The starting design was a 116-residue nanobody set against a DUF1327 domain-containing protein from Escherichia, lying across a strand and a helix of the target. All structures and binding effects here were inferred by computation, and none was observed in an experiment.

Target: MKKYDMTVKSLNLENENVGAVLVVCSSQTPSIPLFTIRIDIERQEDVNLSFYELLALKKAATLIQQIADDLAVTA

Starting nanobody: QVQLQESGGGLVQAGGSLRLSCVASGRPVSKLIMVWFRQAPGKERKFVAAIYSGGTIDAESVKGRFTISRDNAKNTVHLQMNSLKPEDTAVYYCHSREPGKKEHYWGKGTQVTVSS

Numbering is sequential along each chain, with no antibody scheme. CDR2 ran alongside the target strand, with binder G54, T56, D58 and framework E60 pairing backbone to backbone with target D40, R38, T36 and L34. Binder I33, V35, F37 and F47 covered the hydrophobic helix face formed by target L63, I67 and L71, while CDR3 met the polar target residues Q66 and D70.

The first design combined G55→Q and I57→F in CDR2, where the glycine had grazed target R38 and the isoleucine had packed on target I37 and L63. Predicted binding was sharply reduced, and the nanobody could not be placed reliably. Added bulk between strand and helix may have been responsible, though either mutation could have supplied it.

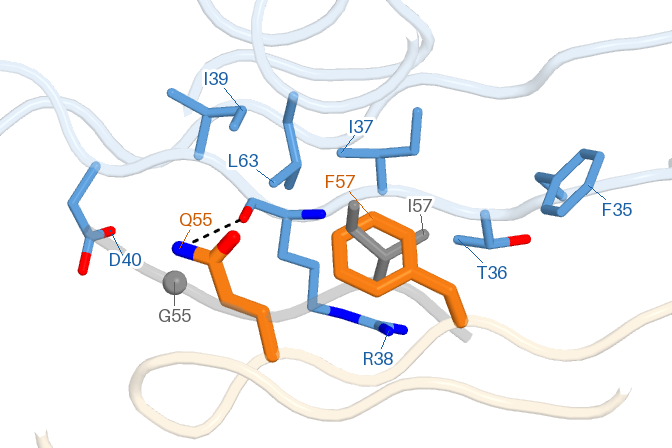
I57→F and G55→Q near target I37, R38 and L63, with old side chains gray, new ones orange and target residues blue. Here and below, any dashes link polar atoms that lie close in one sampled model; the text follows the consensus of the predictions, so the two can differ.

Next came G54→L, at the backbone bond to target D40, with I57→L, at the contact with target I37 and L63. This design came out far behind in the prediction. L54 kept the bond and touched target K59, and L57 lay on target F35 and I37. Binder I33 and V35 lost target I67, suggesting a looser fit on the helix.

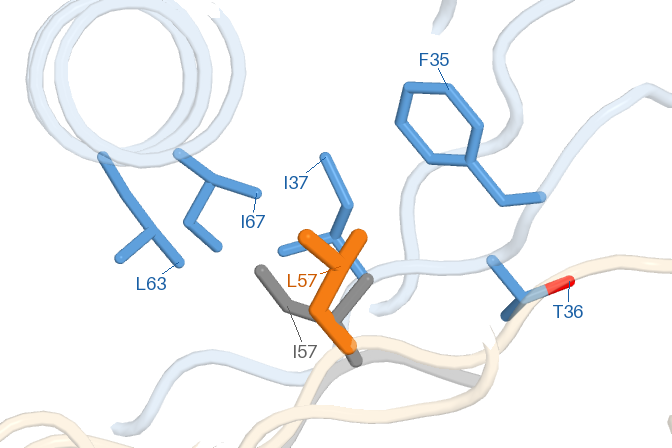
I57→L beside target F35, I37 and L63.

I57→Y changed the same packing residue, together with D58→H, whose aspartate had paired with target T36 and formed a salt bridge to target R38. The result was a much poorer predicted binder with no dependable pose. A large polar ring in a greasy site and the missing charge were both plausible causes.

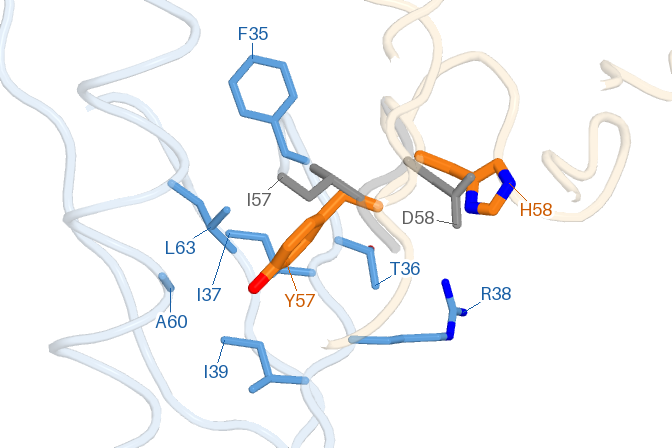
I57→Y and D58→H, laid onto the earlier pose, near target T36, I37, R38 and L63.

Another design paired I57→Q, again over target I37 and L63, with G100→Y in CDR3, where the backbone had bonded to target Q66. The modelled interface deteriorated badly, leaving the placement uncertain. Burying an amide among hydrocarbons is usually costly, but the tyrosine may also have contributed.

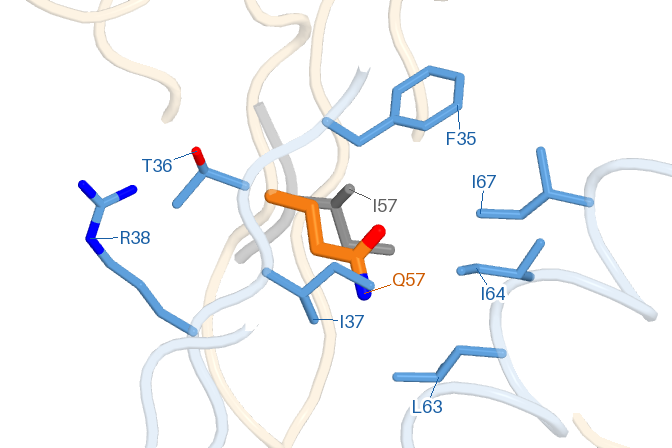
I57→Q, laid onto the earlier pose, near target I37, L63 and I67.

G54→S, at the pairing with target D40, came with R97→Y. That CDR3 arginine had hydrogen-bonded to target Q66 and formed a salt bridge with target D70. The pair was expected to hurt greatly, and no convincing pose emerged. Tyrosine cannot replace the positive charge, which may have mattered.

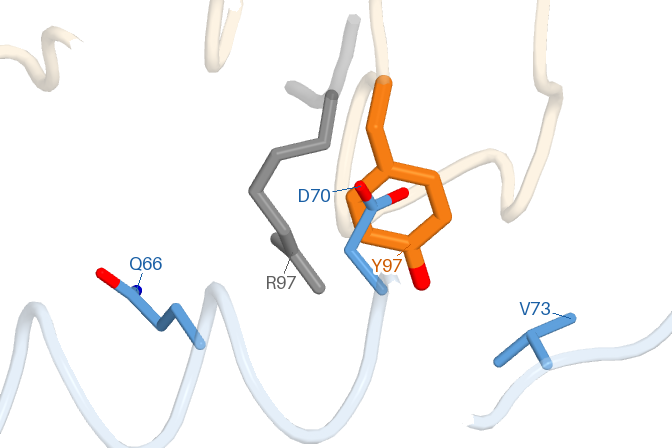
R97→Y near target Q66 and D70.

G54→A and D58→T altered the residues paired with target D40 and T36, the latter also the partner of target R38. Predicted binding fell steeply. The pose shifted, taking A54 away from target D40 and onto target T62, L63 and Q66. T58 kept its backbone bond without the salt bridge, so the end of the paired strand seemed to have slipped toward the helix.

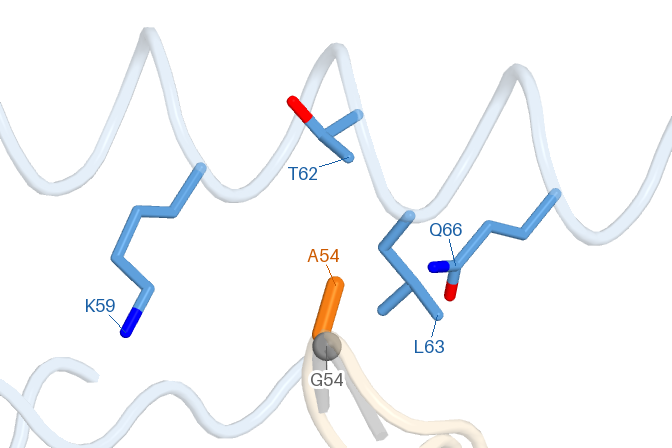
G54→A near target T62, L63 and Q66, with the old binder laid onto the new pose.

Y52→L replaced a CDR2 tyrosine that had packed on target L63 and bonded to the backbone of target R38. It was a poorer predicted binder. Leucine kept the packing but had no hydroxyl for the bond, and CDR3 lost hydrogen bonds to target Q66. In this version of the loop, the tyrosine probably helped steady the fit.

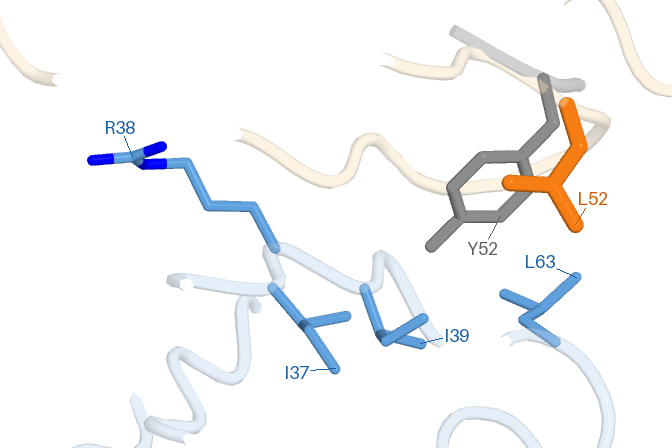
Y52→L near target R38 and L63.

D58→F, at the contacts with target T36 and R38, accompanied H95→G, which removed a CDR3 histidine bonded to target D70. The design came out behind in the prediction. F58 preserved the backbone pairing and G95 made no lasting contact. Losing the salt bridge, the histidine or both could have accounted for it.

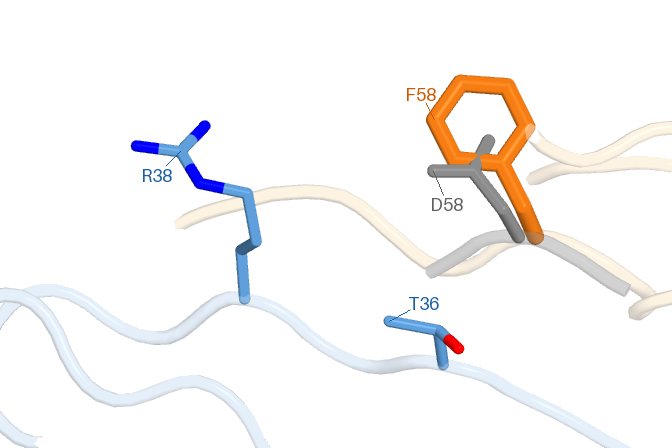
D58→F beside target T36 and R38.

I57→L was then made alone, at the contact with target I37 and L63. Predicted binding was reduced. Leucine touched only target I37, although binder F37 picked up target I67. Since the two side chains are isomers, shape probably mattered as well as hydrophobicity.

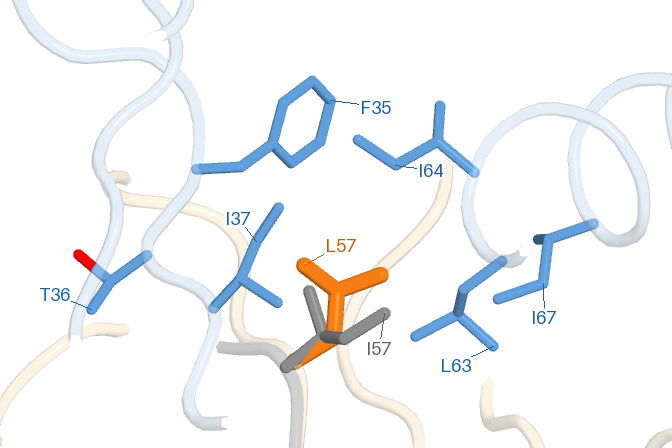
I57→L among target F35, I37, L63 and I67.

I57→M put an unbranched side chain in the same place, over target I37 and L63. The modelled interface improved, and this became the best design so far. Methionine packed on target F35 and I37, while binder F37 took over from I33 on target I67. Its flexibility may have let it fit where branched leucine did not.

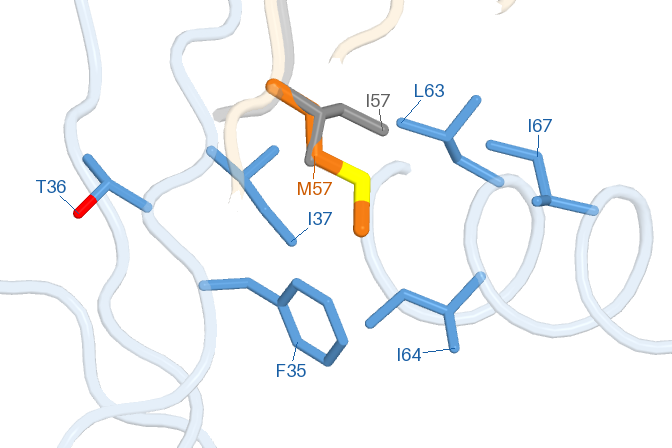
I57→M among target F35, I37, L63 and I67.

With M57 carried forward, G100→D changed the residue whose backbone had bonded to target Q66. Predicted binding was essentially unchanged, and the glycine stayed. Aspartate also bonded to target Q66, and gains along the helix apparently offset the losses.

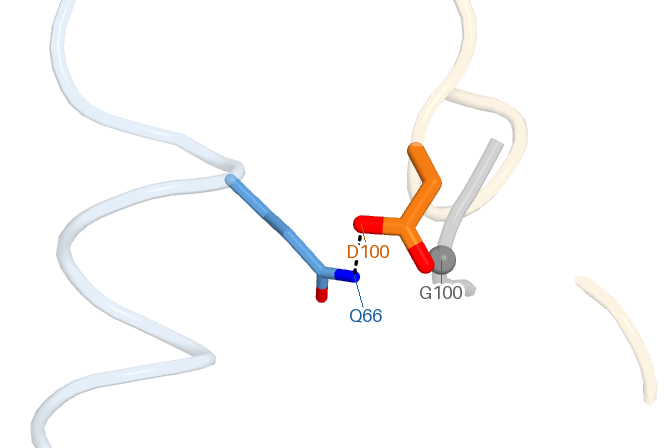
G100→D beside target Q66.

Y52→E and R97→N replaced the tyrosine against target R38 and L63 and the arginine against target Q66 and D70. This was a far poorer predicted binder, with no trustworthy placement. A carboxylate beside target L63 and an unpartnered target D70 were both possible liabilities.

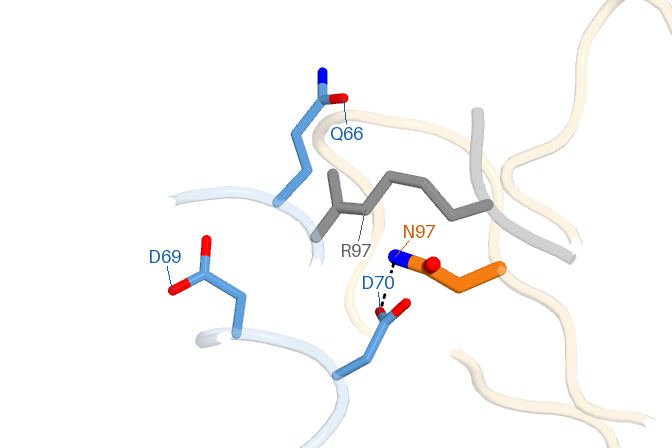
R97→N near target Q66, D69 and D70.

R97→L changed that partner of target Q66 and D70 again, along with P99→R, where the proline had only brushed target Q66. The design finished far behind in the prediction. L97 packed on target Q66 and I67, and R99 on target Q66, but neither restored the salt bridge. An arginine elsewhere in the loop seemed to be no substitute.

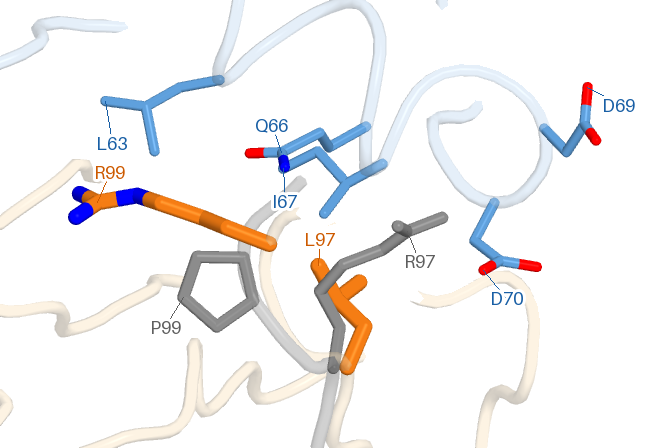
R97→L and P99→R near target Q66, I67 and D70.

G55→R put a long side chain where glycine had skimmed target R38. The modelled interface deteriorated severely. Arginine packed on target I39 and K59 and bonded to the K59 backbone, but brought its positive charge close to that lysine. Repulsion or crowding probably outweighed the new contacts.

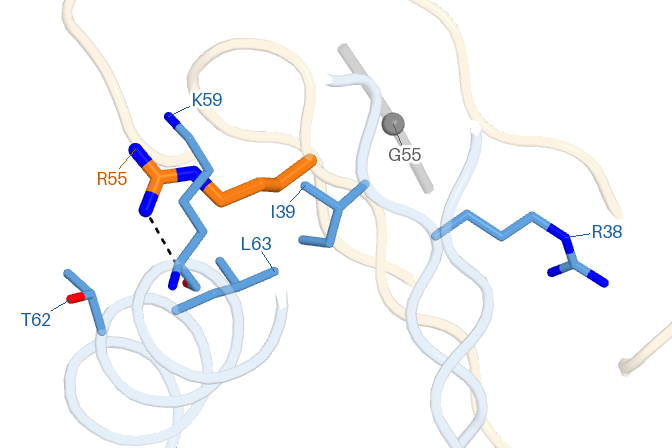
G55→R near target R38, I39 and K59.

H104→D replaced a CDR3 histidine that had rested on target D70. The mutation was expected to hurt considerably. It set one carboxylate against another, and binder R97 and G100 lost hydrogen bonds to target Q66, as though repulsion had displaced the loop.

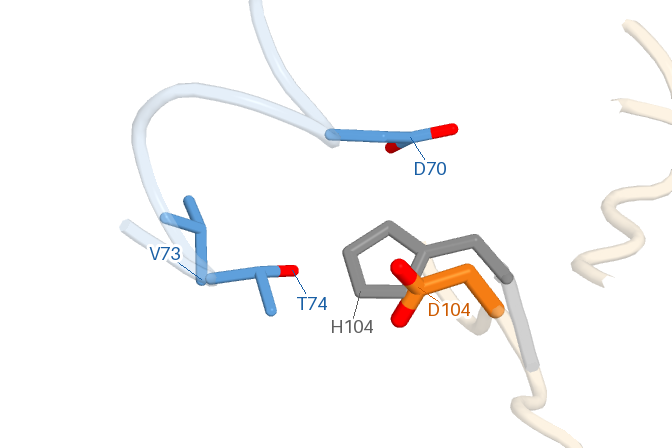
H104→D near target D70, V73 and T74.

Y52→K, at the contacts with target R38 and L63, was combined with G54→A, at the pairing with target D40. Predicted binding was reduced. A54 held its backbone bond this time, while K52 lay on target L63 and bonded to target Q66. Losing the tyrosine's link to the strand may again have mattered.

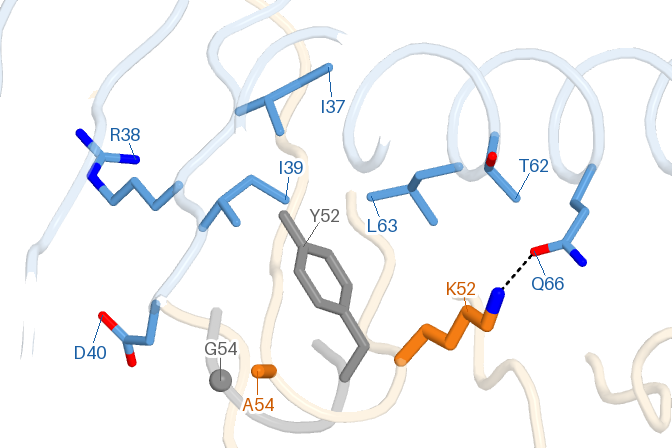
Y52→K and G54→A near target R38, D40, L63 and Q66.

G54→N and G55→A replaced both glycines of the CDR2 turn, which had paired with target D40 and grazed target R38. This design came out ahead in the prediction and became the best so far. N54 retained the pairing and added hydrogen bonds to the target D40 backbone and to target K59, while A55 lightly touched target R38, I39 and L63. Either the new bonds or a stiffer turn could have helped.

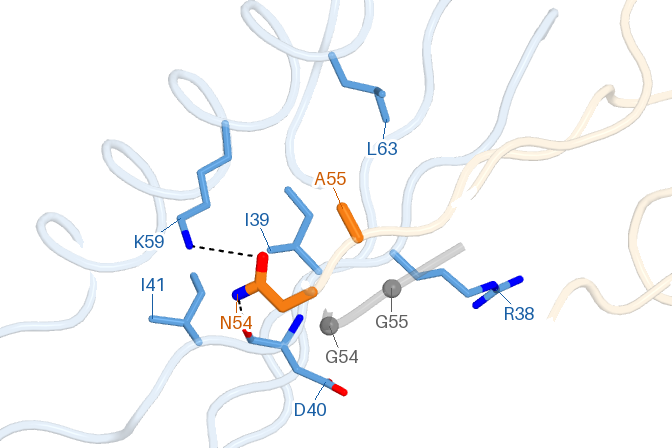
G54→N and G55→A near target I39, D40 and K59.

On that background came Y52→N and N54→Y. The tyrosine by then hardly touched target L63, and the asparagine had bonded to target D40 and K59. The result was a better predicted binder, and both mutations were kept. N52 packed on target L63, and Y54 kept the backbone pairing, lay along target K59 and bonded to the backbone of target K59 and L63. Binder A55 settled onto target I39. The smaller residue at 52 may have made room for the ring at 54, though neither was tested alone.

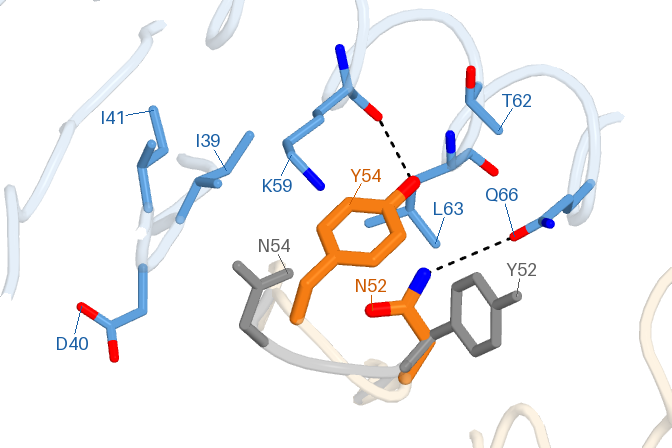
N54→Y and Y52→N near target D40, K59 and L63.

T56→R and P99→D changed the residue paired with target R38 and the proline at the fringe of target Q66. Predicted binding was reduced. R56 kept the pairing and D99 bonded to target Q66, but binder Y54 lost its bond to target L63. The contacts did not clearly explain the decline or separate the two mutations.

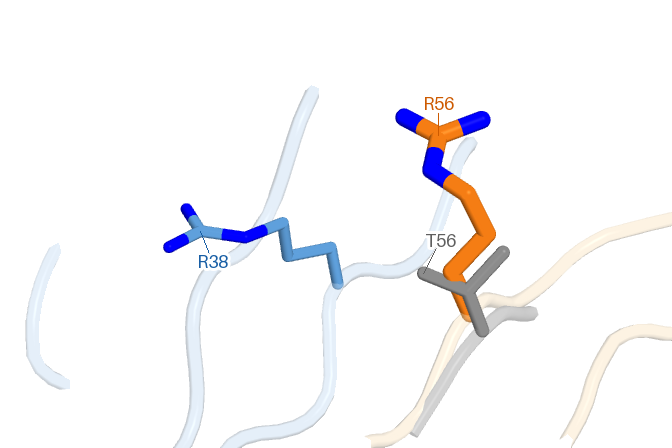
T56→R beside target R38.

The best design overall therefore carried Y52→N, G54→Y, G55→A and I57→M, all in CDR2. It came out far ahead of the start in the prediction, with a confidently modelled interface.

Final nanobody: QVQLQESGGGLVQAGGSLRLSCVASGRPVSKLIMVWFRQAPGKERKFVAAINSYATMDAESVKGRFTISRDNAKNTVHLQMNSLKPEDTAVYYCHSREPGKKEHYWGKGTQVTVSS

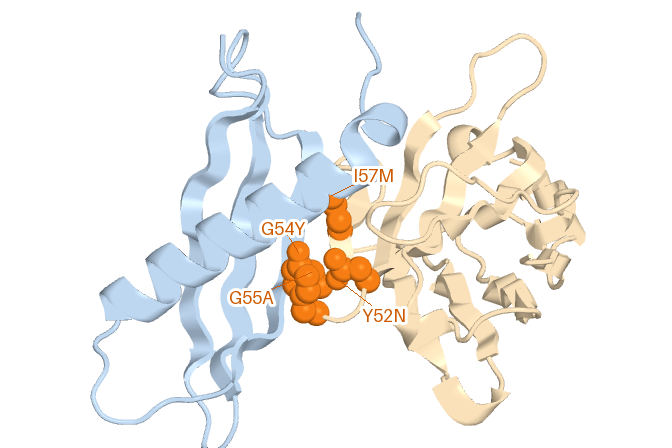
The whole final complex, with the target pale blue, the binder pale orange and side chains that differ from the start as orange spheres.

The predictions favored a binder that extends the target's strand while covering its helix. Binder positions 54, 56, 58 and 60 supplied the backbone pairing with target D40, R38, T36 and L34. Between strand and helix they favored flexible, hydrophobic methionine at 57, which ultimately reached target F35, I37, L63 and L71. The turn did best with tyrosine at 54 against target K59, accompanied by asparagine at 52 and a small alanine at 55. Binder I33, F37 and F47 covered the helix, and R97 supplied a positive charge for target D70.

The predictions disfavored leucine at 57, arginine at 55 near target K59, and an acid at 104 near target D70. Designs with aromatic or polar residues at 57, or lacking R97 or D58, also fared poorly, but each carried another mutation, so those warnings are less certain. Tyrosine at 52 appeared worth keeping until the neighboring turn had been rebuilt.